Antibody variants against a helix-turn-helix transcriptional regulator

The target is a helix-turn-helix transcriptional regulator from Actinomycetes: MARATAPRKHSARPAPPRKRRYRERSGLTAALDVVGERWTLLLVRELLRAPRRYGELLEALPGIGTNLLVNRVRDLEAAGVLRRVLAPSPQSAVVYELTDRGRTLGPAVDALEAWGDASIDR

The starting antibody Fv, with heavy (H:) and light (L:) chains each numbered sequentially: VH: QVQLQESGAGLVKPSETLSLTCGVAGGLSSDYVWSWIRQPPGKGLEWIGEIFYSGRTNYNPSLKSRVTISVDTSKSQFSLKLSSVTAADTAVYYCARINRYKGPVGHFQYWGQGTLVTVSS VL: DIQMTQSPSILSASVGDRVTITCRASQSIFYDLAWYQQKPGKAPTLVIYDARNLASGVPSRFSGTESGTEFTLTISSLQPDDFATYYCQQYISAPWTFGQGTKLEIK

The two are predicted to dock like this:
């Protein structure tokens, strides 16, 4: 059954959510604006290990919802931290990988992991 | 700036091999993947297969046994051969390009104008 | 293989109408979906990529949305130039697959 509707008088789109929450303007708050959301640094860590297909990312981040993963990937793509590429193997597929700029987050991820390891070791 | 142009015989006899070439004005590079896509008259679109600059291919499983795609980097061309054709292979054949990692990735941004190939006795 | 199912197959509408075309994927394709417009005798042209991004030169009356495995193409106020056949296409993994098409006709 085909559907057509008359033009609408107003937008149905909701107002975008606020993204910035820091009054301080510094390198740290700039970094947090990119990587400060839940799951984001775990996603970066997985991509530091290898380019990943969507299903591999979902498998590597147990408990993340599909919509949340989409949002995190879109945000990192818009920030120039990751990109999509077409990989030929094992079948052609879109994979997600860090840009050169995104790879520079490696030392920061490593430092946070070391700091966290010290917190859980006895 | 990218221009794709299909060429080849428009009429092929049943059981023979359909052969097409796509010329790429702007050249071939490892930044892109090149595809053949077909559309029977009045019907939808079917991806046939693709080739990378390296010569690596991926084919639609539905056609894999009859398809060969090849690349000639020196002539900036890639080609399609489809063997053992029948009337069901009558279609408009398009060549198309996917960005591999520069710009928006994965969809067919550029298409040739298409060439009709009729399979008839 | 990932099947893409479009609805409706044919949509009759008038200039100025708001229309919506739906595409469903048989499994998750993330946001790796494109919409193409095809006029008779011409090659398809890209309208939307990555589910909701307008291709270069495409009028702002076109928009795309995604929710799970359901994707929509909306034209907010139909113009005469918009009467065409529309195809969705997934590009998360090969084989690359298209919906069967939606023909948008003048009422």
């Amino acid at each position: 059954m085909a559907r057509a509707t008359a033009p609408r008088k107003h937008s149905a789109r909701p107002a975008p959510p606020r993204k910035r929450r820091y009054r301080e303007r510094s390198g740290l708050t700039a970094a947090l604006d990119v990587v400060g959301e839940r799951w984001t640094l775990l996603l970066v860590r997985e991509l530091l290990r290898a380019p990943r297909r969507y299903g591999e990312l979902l498998e590597a981040l147990p408990g993340i919802g599909t919509n949340l993963l989409v949002n995190r990937v879109r945000d990192l793509e818009a920030a120039g931290v990751l990109r999509r590429v077409l990989a030929p193997s094992p079948q052609s597929a879109v994979v997600y990988e860090l840009t050169d700029r995104g790879r520079t987050l490696g030392p920061a991820v490593d430092a946070l992991e070391a700091w966290g390891d010290a917190s859980i070791d006895r | 700036q990218v221009q794709l142009q299909e060429s080849g015989a428009g009429l092929v006899k049943p059981s023979e091999t359909l052969s097409l070439t796509c010329g790429v004005a702007g050249g071939l590079s490892s930044d892109y993947v090149w595809s053949w896509i077909r559309q029977p008259p009045g019907k939808g679109l079917e991806w046939i297969g693709e080739i990378f600059y390296s010569g690596r291919t991926n084919y639609n499983p539905s056609l894999k046994s009859r398809v060969t795609i090849s690349v000639d980097t020196s002539k900036s061309q890639f080609s399609l051969k489809l063997s053992s054709v029948t009337a069901a292979d009558t279609a408009v054949y398009y060549c198309a390009r996917i960005n591999r990692y520069k710009g928006p990735v994965g969809h067919f941004q550029y298409w040739g104008q298409g060439t009709l190939v009729t399979v008839s006795s | 293989d990932i099947q893409m199912t479009q609805s409706p197959s044919i949509l009759s509408a008038s200039v100025g109408d708001r229309v919506t075309i739906t595409c469903r994927a048989s499994q998750s394709i993330f946001y790796d979906l494109a919409w193409y417009q095809q006029k008779p005798g011409k090659a398809p042209t890209l309208v939307i990529y990555d589910a909701r991004n307008l291709a270069s030169g495409v009028p702002s009356r076109f928009s795309g949305t995604e929710s799970g495995t359901e994707f929509t193409l909306t034209i907010s106020s139909l113009q005469p130039d918009d009467f065409a056949t529309y195809y969705c296409q997934q590009y998360i993994s090969a084989p690359w697959t298209f919906g069967q098409g939606t023909k948008l006709e003048i009422k």

All structures and changes in binding here are computed, not measured.

Design 1. Does L:Tyr31→Phe, in CDR-L1, leave the starting antibody's binding unchanged?

Prediction: Yes, essentially unchanged. Removing the hydroxyl costs a hydrogen bond to target Glu77, but the ring still rests against target Val70, Val73, Arg74 and Arg84, so the bond appears dispensable. The starting antibody remains the reference, the best design so far, on which each new edit is made.

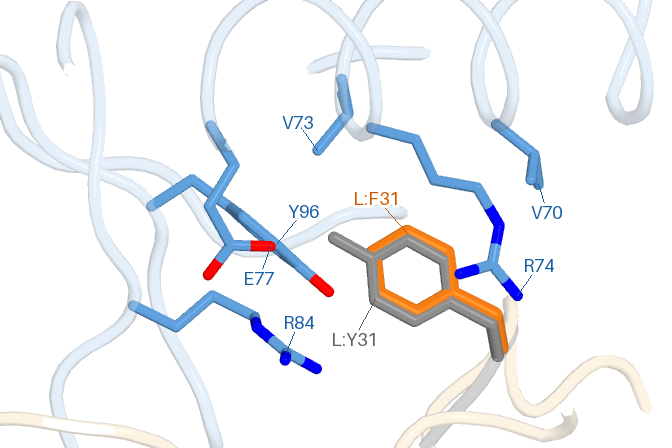
L:Tyr31→Phe, with the old side chain gray, the new one orange, and target residues including Val70, Val73, Arg74, Glu77 and Arg84 blue. Here and below, any dashes link polar atoms that lie close in one sampled model; only those that persist from model to model count as bonds in the text.

Design 2. Does L:Ala94→Leu, in CDR-L3, raise, lower or preserve binding?

Prediction: Lowers it sharply. Alanine sits against target Ser92, and their backbones share a hydrogen bond. With leucine, the complex cannot be modelled reliably, so crowding by the larger side chain is only a possible explanation.

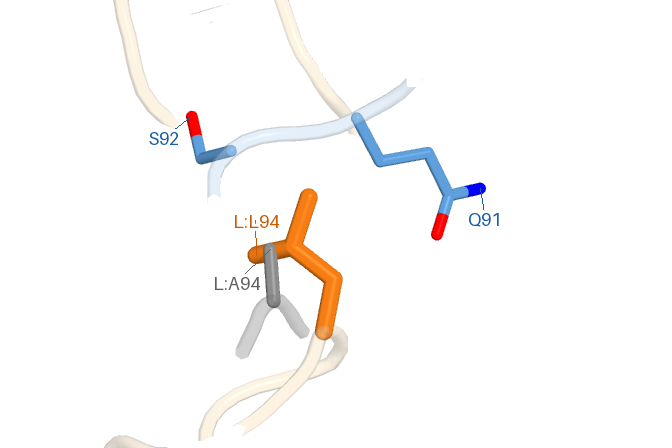
L:Ala94→Leu beside target Gln91 and Ser92.

Design 3. True or false: compared with the reference, L:Asp32→Glu in CDR-L1 changes binding very little?

Prediction: False; binding improves greatly, and this becomes the reference. Glutamate keeps the salt bridge to target Arg84 and the hydrogen bond to target Tyr96, and also touches target Val94. Its extra methylene probably fills space while letting the carboxylate reach its partners more comfortably. Elsewhere, H:Asn58 gains a hydrogen bond to the backbone of target Pro88, and H:Val105 meets target Leu86.

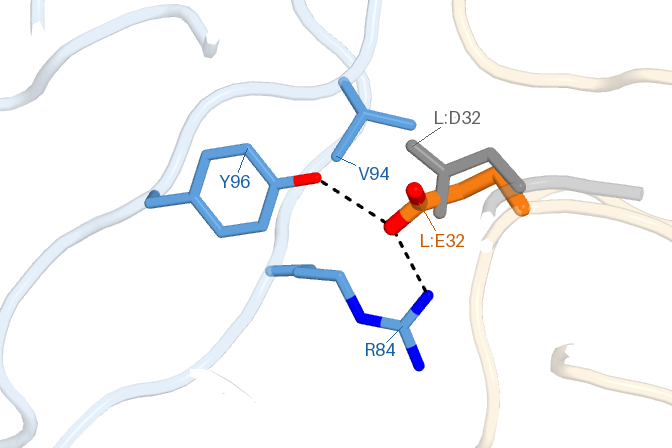
L:Asp32→Glu with target Arg84, Val94 and Tyr96.

Design 4. Does H:Val105→Ile, in CDR-H3, leave binding unchanged?

Prediction: Yes, about the same, so the reference keeps valine. Valine touches target Val85 and Leu86, whereas isoleucine touches Arg84 and Val85 on the same strand. The added carbon seems merely to trade one contact for another.

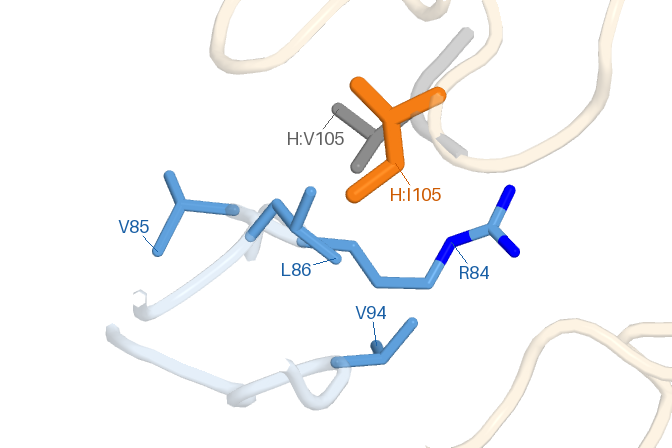
H:Val105→Ile near target Arg84, Val85 and Leu86.

Design 5. Does H:Val33→Ile, in CDR-H1, raise, lower or preserve binding?

Prediction: Lowers it greatly. Both side chains contact target Leu86, but H:Val105 now loses target Val85 and Leu86, and H:Arg56 loses target Ser89. The extra bulk may nudge this stretch of the target away from the neighboring loops.

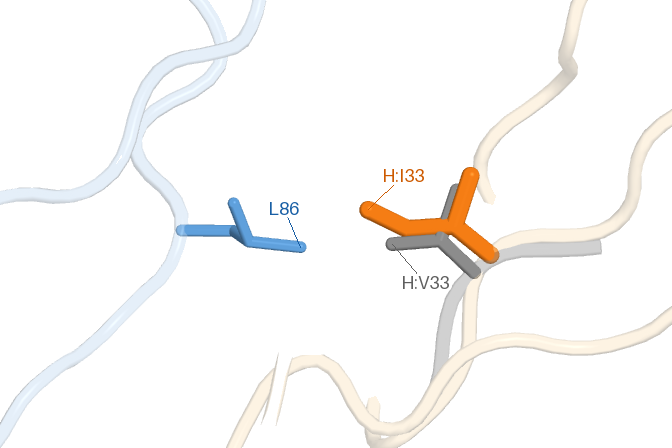
H:Val33→Ile beside target Leu86.

Design 6. True or false: H:Phe52→Trp, in CDR-H2, makes little difference to binding?

Prediction: False; binding improves, and the edit joins the reference. Phenylalanine touches only target Pro88, while tryptophan spans Leu86, Ala87 and Pro88. Broader coverage of this nonpolar stretch apparently outweighs the loss of a hydrogen bond from H:Arg100 to the target's Leu86 backbone and of H:Val105's contacts with target Val85 and Leu86.

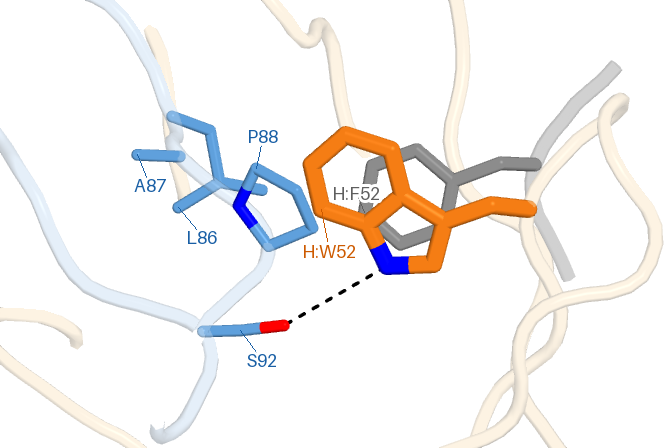
H:Phe52→Trp with target Leu86, Ala87 and Pro88.

Design 7. Does L:Ile92→Arg, in CDR-L3, leave binding unchanged?

Prediction: No, binding goes down, and isoleucine stays. Either residue lies against target Tyr54 and forms a backbone hydrogen bond with target Val94, so the contacts do not explain the drop.

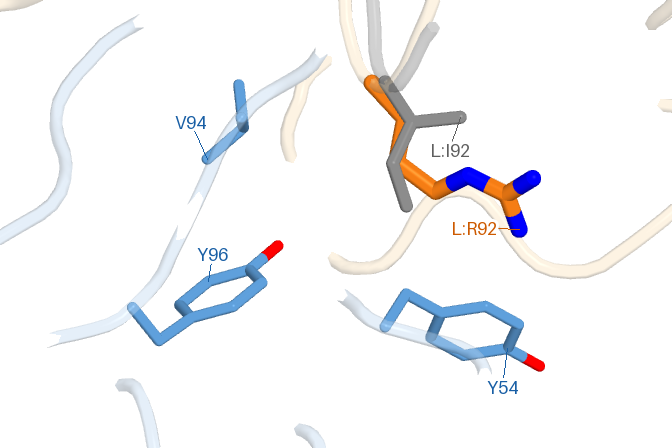
L:Ile92→Arg near target Tyr54, Val94 and Tyr96.

Design 8. Does L:Phe30→Met, in CDR-L1, raise, lower or preserve binding?

Prediction: Raises it, making this the reference. Methionine occupies the same largely hydrophobic patch as phenylalanine, formed by target Tyr54, Leu69, Val70, Val73 and Tyr96. Its flexible chain may fit there better than a rigid ring. Next door, L:Tyr31 gains a hydrogen bond to target Arg84.

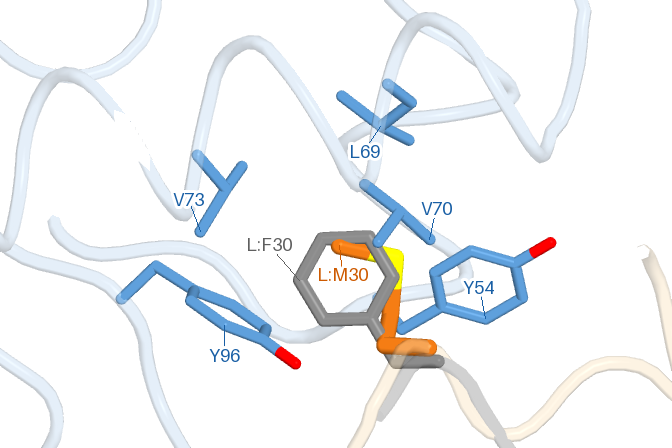
L:Phe30→Met among target Tyr54, Leu69, Val70, Val73 and Tyr96.

Design 9. True or false: compared with the reference, L:Tyr31→Arg changes binding very little?

Prediction: False; binding deteriorates. Arginine still touches target Val70 and Arg74, but gives up Val73 and tyrosine's interactions with Glu77 and Arg84. L:Met30 also loses target Leu69. A positive charge is probably a poor substitute for a ring so close to the target's arginines.

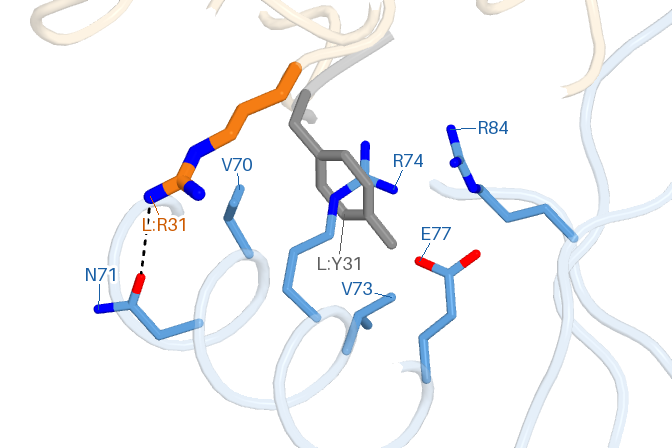
L:Tyr31→Arg with target Val70, Val73, Arg74, Glu77 and Arg84.

Design 10. Does L:Ser28→Thr, in CDR-L1, leave binding unchanged?

Prediction: Yes, roughly unchanged, and serine is kept. Threonine stays against target Tyr54 but lacks serine's hydrogen bond to it, and the bond from L:Tyr31 to target Arg84 also disappears. Neither bond seems to contribute much.

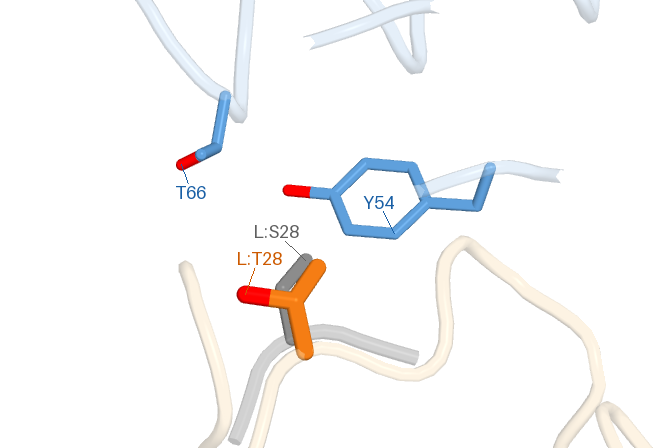
L:Ser28→Thr near target Tyr54 and Thr66.

Design 11. Does L:Ala94→Gln raise, lower or preserve binding?

Prediction: Lowers it. Glutamine touches target Gln91 and Ser92 and hydrogen bonds to the latter's backbone, but alanine's backbone-to-backbone bond is gone, and L:Ser93 loses target Ala93. Together with the leucine result, this suggests that a small residue lets the two backbones approach closely.

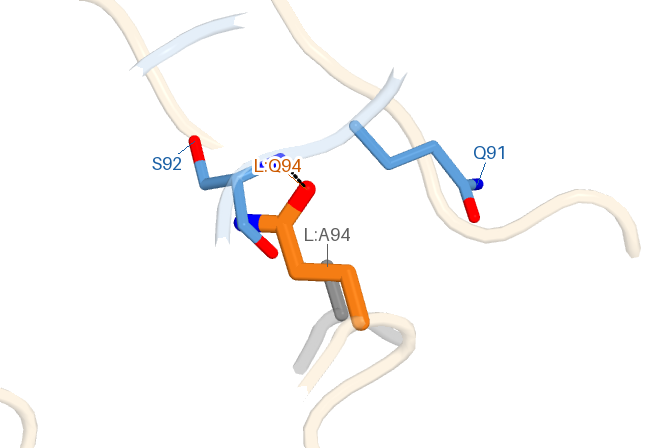
L:Ala94→Gln beside target Gln91 and Ser92.

Design 12. True or false: L:Tyr31→Ser has little effect on binding?

Prediction: False; binding deteriorates severely. Serine hydrogen bonds to target Arg74, but forfeits the ring's packing against target Val70, Val73, Arg74 and Arg84, along with the bonds to Glu77 and Arg84. Since phenylalanine is tolerated in Design 1, the missing ring is the likelier cause.

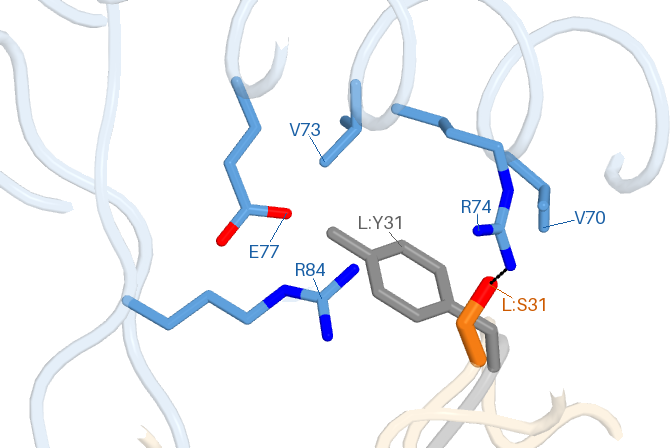
L:Tyr31→Ser among target Val70, Val73, Arg74, Glu77 and Arg84.

Design 13. Does H:Glu50→Arg, in CDR-H2, leave binding unchanged?

Prediction: No, binding falls steeply. Glutamate's hydrogen bond to target Ser92 gives way to a contact with target Leu86, and the antibody sits differently on the target. L:Met30 loses target Leu69, and L:Glu32 loses target Val94. The longer, oppositely charged side chain seems to disturb the fit of both chains.

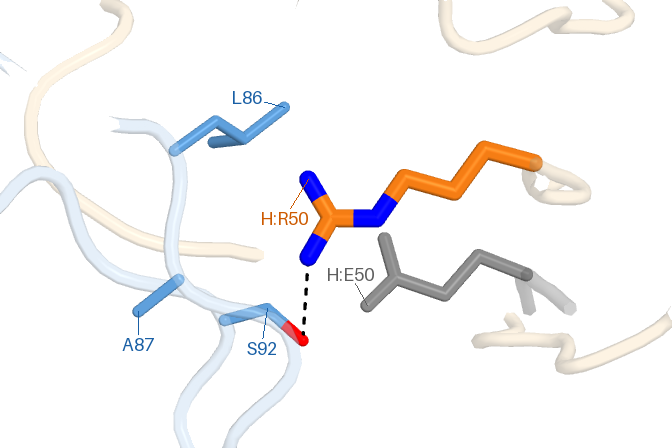
H:Glu50→Arg near target Leu86, Ala87 and Ser92.

Design 14. Does L:Glu32→Met raise, lower or preserve binding?

Prediction: Lowers it, so glutamate stays. Methionine reaches target Arg84, Val94 and Tyr96, but without the salt bridge or hydrogen bond. Taken with the aspartate comparison, this suggests that both length and the carboxylate matter.

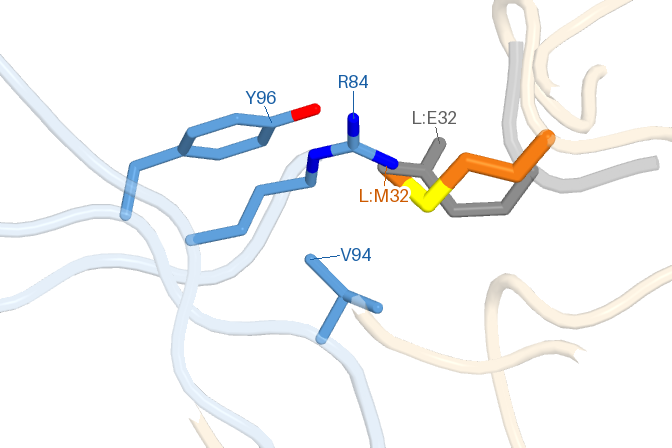
L:Glu32→Met with target Arg84, Val94 and Tyr96.

The best overall is Design 8, which combines L:Asp32→Glu, H:Phe52→Trp and L:Phe30→Met and is predicted to bind far better than the start: VH: QVQLQESGAGLVKPSETLSLTCGVAGGLSSDYVWSWIRQPPGKGLEWIGEIWYSGRTNYNPSLKSRVTISVDTSKSQFSLKLSSVTAADTAVYYCARINRYKGPVGHFQYWGQGTLVTVSS VL: DIQMTQSPSILSASVGDRVTITCRASQSIMYELAWYQQKPGKAPTLVIYDARNLASGVPSRFSGTESGTEFTLTISSLQPDDFATYYCQQYISAPWTFGQGTKLEIK

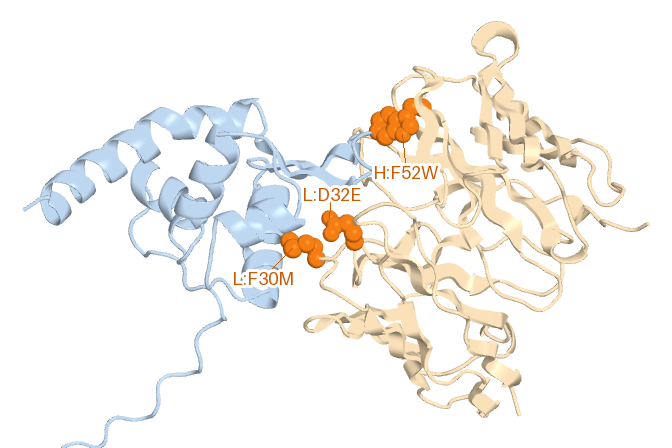
The whole final complex, with the target pale blue, the antibody pale orange and the side chains that differ from the start as orange spheres.

For this target, the predictions favor a CDR-L1 with flexible, hydrophobic methionine at L:30, an aromatic ring at L:31 against the helix bearing target Val70 and Val73, and glutamate at L:32 to reach target Arg84 and Tyr96. Along the target's strand and loop from Leu86 to Ser92, they favor a broad tryptophan ring at H:52, hydrogen-bonding glutamate at H:50 and compact residues, valine at H:33 and alanine at L:94.

Conservative edits at L:28 and H:105 are expected to matter little. The predictions argue against extra bulk at H:33 or L:94, removing the ring at L:31 or the charge at L:32, and arginine at L:31, L:92 or H:50.